The target, DNA sulfur modification protein DndE from Gammaproteobacteria: MNVFPHKFKISASSTAKLKYLKSKTGLTPNILSRFAIALALADENGLGNASVSDLDGQEFNAPTLFGEHLDIYEALLRQFTHQSALEWDPVRHVASLIEVGLHKMGHVRSLKDVALLIGSK

The starting design, a 93-residue minibinder: EDNLLELFLLIITLIQALIELNPGNKDFVKDLKEMEKALTKEFFKAKIDKKKIRKAFDKNLKKVDKRKPLSPEVLKMFEKALEELEKAIDEAN

A model of the two together, with the target as the first chain:
Amino acid sequence: MNVFPHKFKISASSTAKLKYLKSKTGLTPNILSRFAIALALADENGLGNASVSDLDGQEFNAPTLFGEHLDIYEALLRQFTHQSALEWDPVRHVASLIEVGLHKMGHVRSLKDVALLIGSK
Amino acid sequence: EDNLLELFLLIITLIQALIELNPGNKDFVKDLKEMEKALTKEFFKAKIDKKKIRKAFDKNLKKVDKRKPLSPEVLKMFEKALEELEKAIDEAN
């Protein structure tokens, strides 16, 4: 099915990392997830061989996760799927992107640290 | 090229993060939402004009900084993100 889902689930591991990052930064899981997706999409290796460990964690409604720019995230995910020669599986791909991006955010303790990640290239 | 939308979304997410960290400061939040709208308007024109994006960015960031001073680190974060967006616009042309 080539439809964009109304709900997204992430892994239990990603859920735990988002709770930790929220405690350090004061940012909600939806904002932190948006940073994670952007960092993962910017990675030259994409997802590589990475696969999300499970989908047993936090659930987001799509408008909560993506906010006012949901249509842009849909377009990015369709572009990513095409460029990576992946099957259309947006829930799994978003969960994988979040998991990859959260690994990059392992040292983040504040919004300033997110800024350093963006600029460290 | 294909990083253009990602870089724009990083800038927008930085704005949204500042809003979330300052929920009770209504004027600051208003200035940030105006910044988001101005950048979004310029970015999604049929022809992306790098100079107009820079102008909208500079004008609105200065207004935001005047309302509630941003740390040098946050200001550098925004400037670096815009510089990367400008490079991506050049590469797309």

The site was a largely helical, hydrophobic surface, running from target L27 and F35 to I72 and L76, with polar T28, R34 and H69 alongside. Binder helix 1 lay along it, supported by helices 2 and 4. All structures and outcomes here were computed, and none was measured at the bench. Mutations always refer to the binder.

## Mutant 1: I12→M, A17→M, E20→R

In helix 1, I12 grazed target H69, A17 sat against target L27, F35 and L111, and E20 hydrogen-bonded to target T28. Per the model, binding moved neither up nor down appreciably, and the starting design remained the baseline. The pose changed, however: M12 brushed target I118, M17 met target L41, Q79, F80 and Q83, and R20 bonded to the backbone of target D43 and E44. The tie therefore said little about tolerance in the original pose.

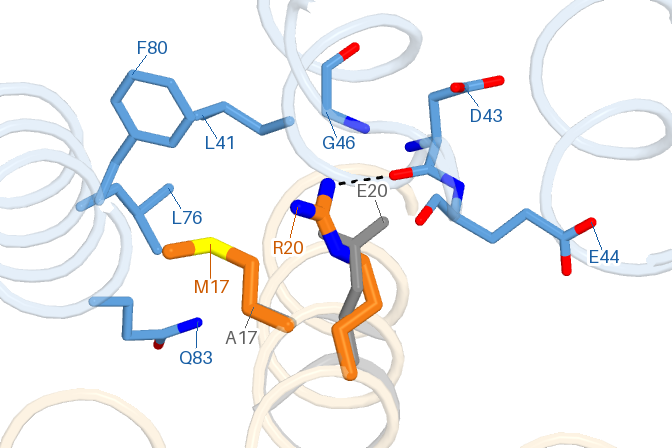
E20→R and A17→M near target L41, D43, E44 and F80, with the old binder laid onto the new pose (old side chains gray, new orange, target blue). The close-ups each come from a single predicted structure, whose polar contacts are dashed; the text counts only contacts that most of the models share.

## Mutant 2: E20→L

E20 rested on target I31 and hydrogen-bonded to both the side chain and backbone of target T28. Predicted engagement waned with leucine. No reliable pose emerged, plausibly because a hydrocarbon side chain cannot accept those bonds.

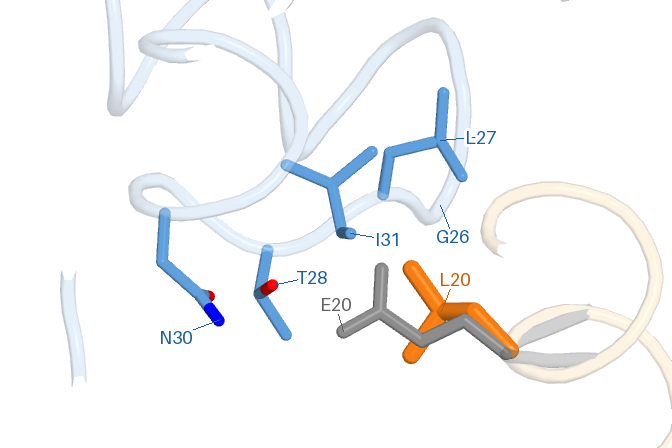
E20→L laid onto the baseline pose, beside target T28 and I31.

## Mutant 3: L10→G, L21→S, S71→T

On helix 1, L10 contacted target A38 and I118, and L21 target G26 and L27; loop residue S71 skimmed target K112. The trio was predicted to make the design bind far worse. It could not be placed with confidence. Lost hydrophobic surface and a helix-loosening glycine were likely causes, though none was isolated.

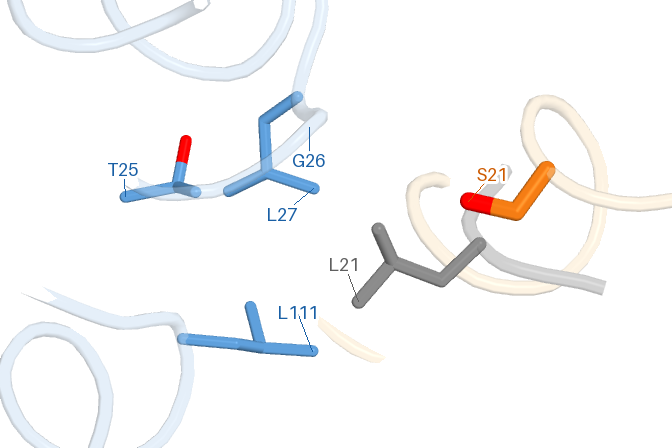
L21→S beside target T25, G26, L27 and L111.

## Mutant 4: E36→T

E36, in helix 2, hydrogen-bonded to target H69 but lay near the like charge of target E68. Engagement likely faded, according to the model, and the pose became uncertain. Presumably the bond, hard for a short threonine to reach, outweighed any repulsion.

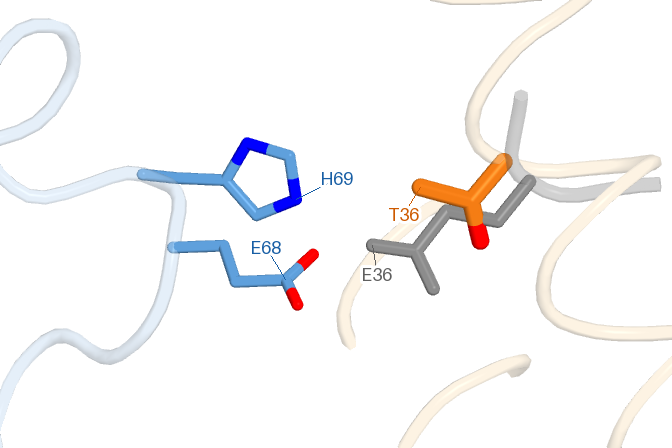
E36→T beside target E68 and H69.

## Mutant 5: A17→S, E36→L, K80→E

A17 faced target L27, F35 and L111, E36 bonded to target H69, and K80 in helix 4 touched target G119. Together the mutations produced far weaker predicted binding, with no dependable pose. A hydroxyl in greasy surroundings, a lost hydrogen bond and a reversed charge could each have contributed.

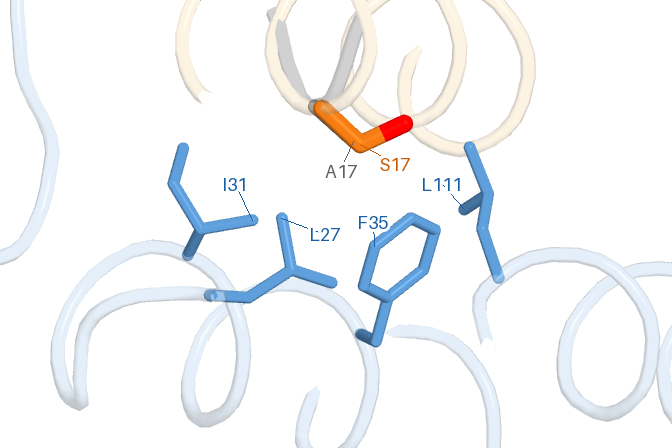
A17→S laid onto the baseline pose, among target L27, I31, F35 and L111.

## Mutant 6: D2→I

D2, at the start of helix 1, only brushed target Q79 and Q83. The computed call was greatly improved binding, and this became the baseline. I2 settled against target L76 and F80, probably covering a hydrophobic patch ill suited to aspartate. Other contacts shifted too, with binder F8 and I12 now packing against target H69.

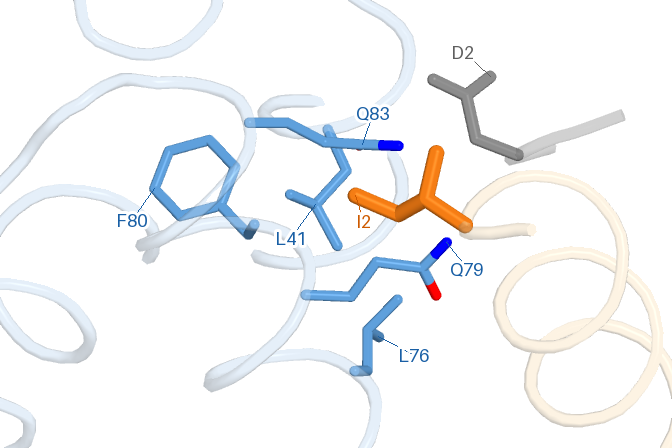
D2→I among target L41, L76, Q79, F80 and Q83.

## Mutant 7: E1→S

The terminal E1 made glancing contact with target Q79. Modelled binding moved upward, and the serine joined I2 in the baseline. S1 touched that glutamine just as lightly, so the contacts did not explain the gain.

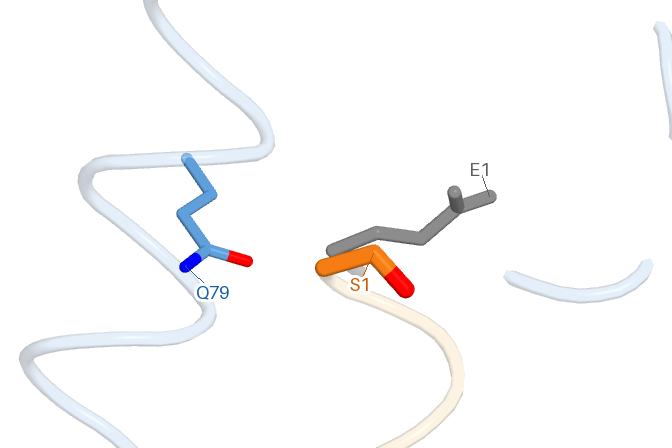
E1→S beside target Q79.

## Mutant 8: L5→M

L5, in helix 1, nestled among target I72, A75 and L76. Predicted engagement waned sharply. M5 kept only target L76, and binder F8 left target H69, among other shifts. Branched leucine apparently filled this spot better than slender, flexible methionine.

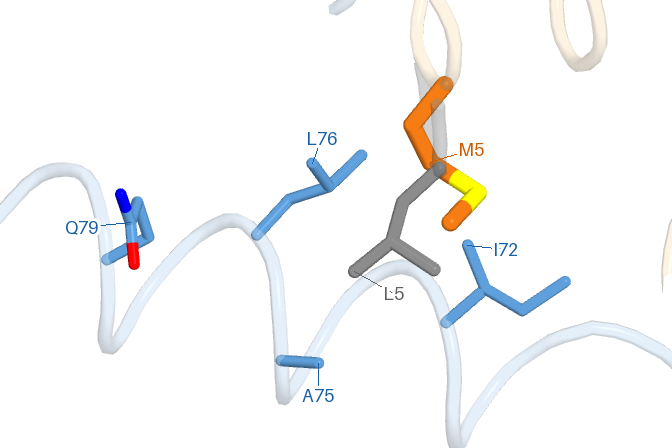
L5→M against target I72, A75, L76 and Q79.

## Mutant 9: L5→A, E20→F, K80→E

L5 covered target I72, A75 and L76, E20 bonded to target T28, and K80 now bonded to the backbone of target G119, near target K121. The combination was predicted to bind far worse, and its placement was unresolved. Any attraction between E80 and that lysine seemingly could not offset lost packing and hydrogen bonds.

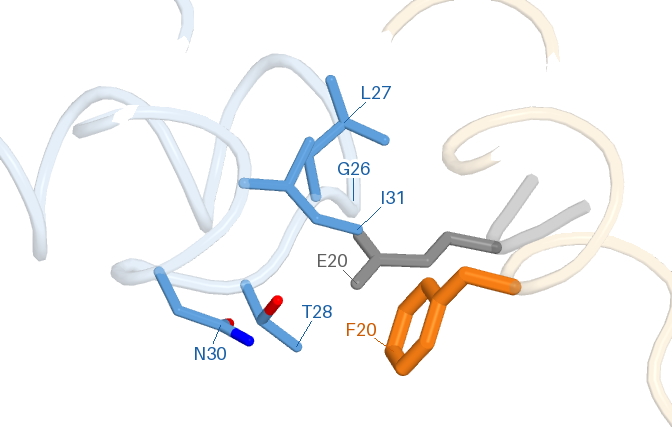
E20→F beside target L27, T28 and I31.

## Mutant 10: E20→M

E20 still held target T28 and leaned on target I31. With methionine, engagement was expected to fade steeply, and no trustworthy pose was found. Methionine has roughly glutamate's reach, suggesting that the carboxylate was what mattered in this pose.

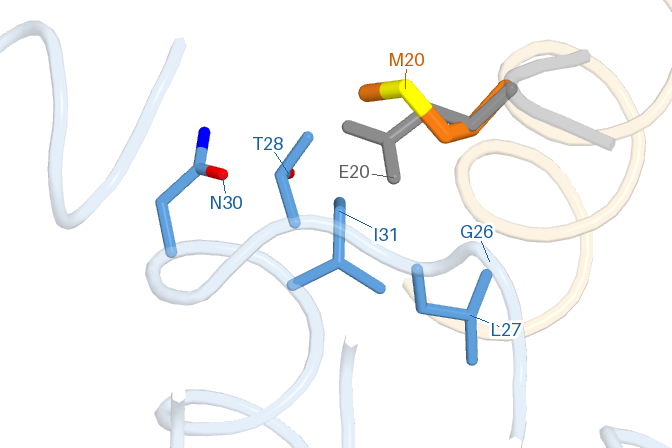
E20→M beside target T28, N30 and I31.

## Mutant 11: E84→I

E84, in helix 4, had no persistent target contact. The mutation produced far weaker computed binding. I84 found no steady partner either, while binder L5 lost target A75 and binder V74 lost target L111. The local contacts offered no explanation; the effect may have been indirect.

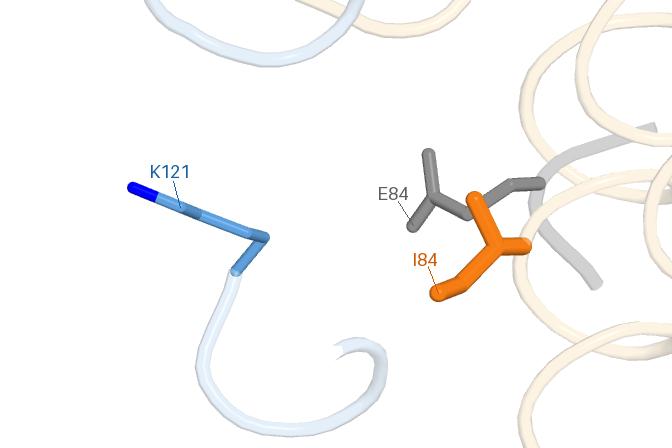
E84→I shown with target K121.

## Mutant 12: I12→L

I12 lay against target H69. The prediction was weakened binding relative to the baseline. L12 still met that histidine, but binder F8 and T40 no longer did, so moving the side-chain branch perhaps disturbed the packing around it.

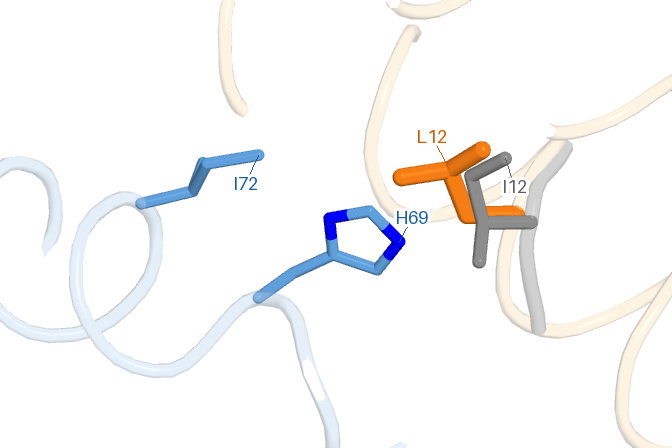
I12→L beside target H69 and I72.

## Mutant 13: L9→M

L9, in helix 1, pressed against target H69, I72 and Y73. Per the model, binding moved far downward. M9 retained those partners, yet binder L5 lost target I72 and A75, and binder F8 lost target H69. Leucine's shape may have helped seat its neighbours.

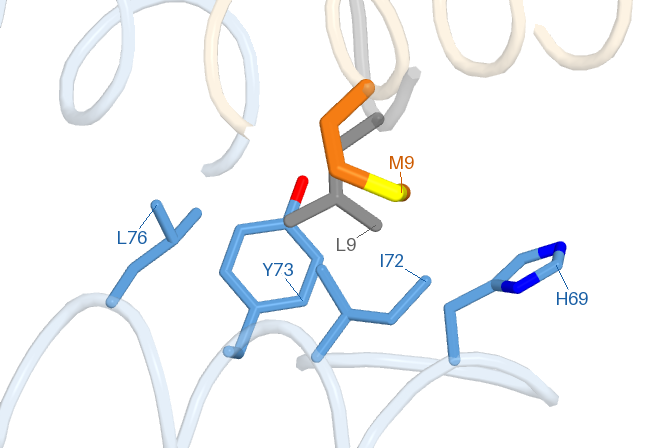
L9→M among target H69, I72, Y73 and L76.

## Mutant 14: I2→Q, A17→P, E84→K

I2 contacted target L76 and F80, with a backbone bond to target Q79; A17 touched target F35 and L111; E84 had no regular partner. Engagement likely fell a long way, by the model's estimate, leaving no clear pose. Proline within helix 1 and a polar residue at position 2 were both suspects, and the charge reversal could not be excluded.

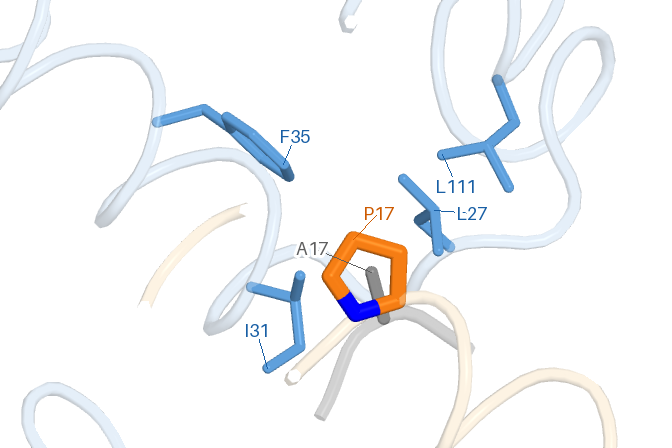
A17→P among target L27, I31, F35 and L111.

## Mutant 15: E6→A, L7→W, M77→A

In helix 1, E6 lay on target L41 and L7 had no lasting contact; M77 in helix 4 touched target A115 and I118. The set was predicted to make the design bind better, and all three entered the baseline. Both alanines kept those contacts, W7 reached target A42 and K121, and binder I2 added packing against target L41, Q79 and Q83. The broad indole and trimmed side chains may have allowed a closer fit, but their shares could not be separated.

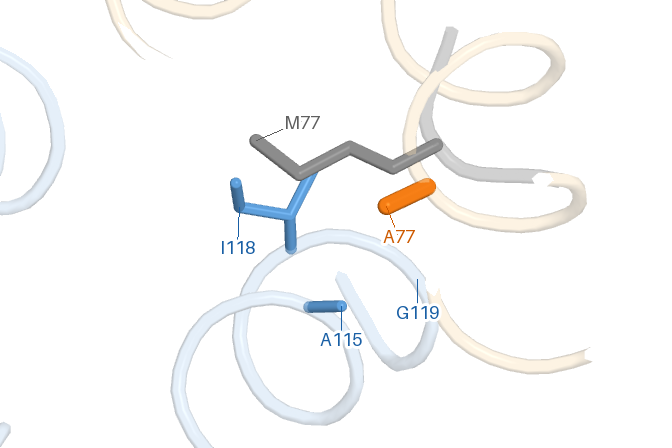
M77→A beside target A115, I118 and G119.

## Mutant 16: W7→Y, N25→D, F78→L

W7 rested on target A42 and K121, while loop residue N25 and helix 4 residue F78 made no consistent contact. Predicted engagement persisted essentially unchanged, and the baseline stood. Y7 kept target A42 and exchanged target K121 for packing and a hydrogen bond with target D43, possibly an even trade.

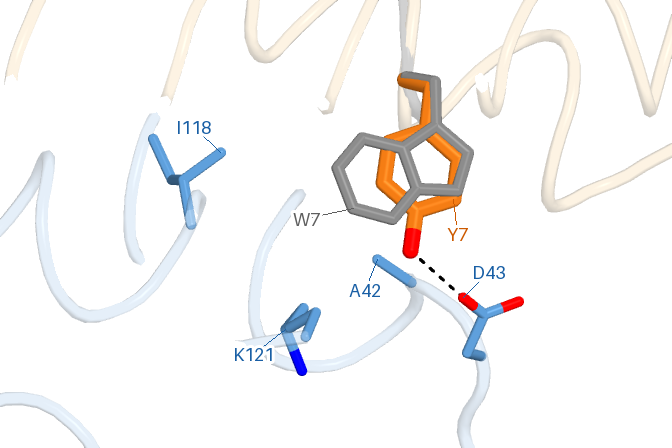
W7→Y among target A42, D43, I118 and K121.

## What the predictions favored

The best design was mutant 15, carrying E1→S, D2→I, E6→A, L7→W and M77→A, with far better predicted binding than the start.

Its sequence: SINLLAWFLLIITLIQALIELNPGNKDFVKDLKEMEKALTKEFFKAKIDKKKIRKAFDKNLKKVDKRKPLSPEVLKAFEKALEELEKAIDEAN

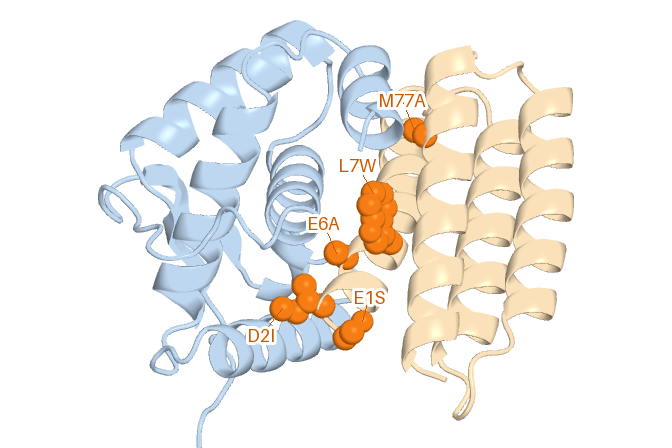
The final complex, with the target pale blue, the binder pale orange and side chains differing from the start as orange spheres.

The predictions favored a long hydrophobic face on binder helix 1. At one end, they preferred branched aliphatic side chains: I2 on target L76 and F80, and L5 and L9 around target I72. Binder L10, L14, A17 and L21 continued the face toward target F35 and L27, though none was varied alone. An aromatic residue at position 7 and alanines at 6 and 77 worked as a group, and serine outperformed glutamate at position 1.

Two binder glutamates appeared to anchor this pose, E20 at target T28 and E36 at target H69. The predictions argued against removing their hydrogen bonds, and against methionine at 5 or 9, leucine at 12 and isoleucine at 84. Glycine or proline within helix 1 also looked best avoided, although each was seen only alongside other mutations.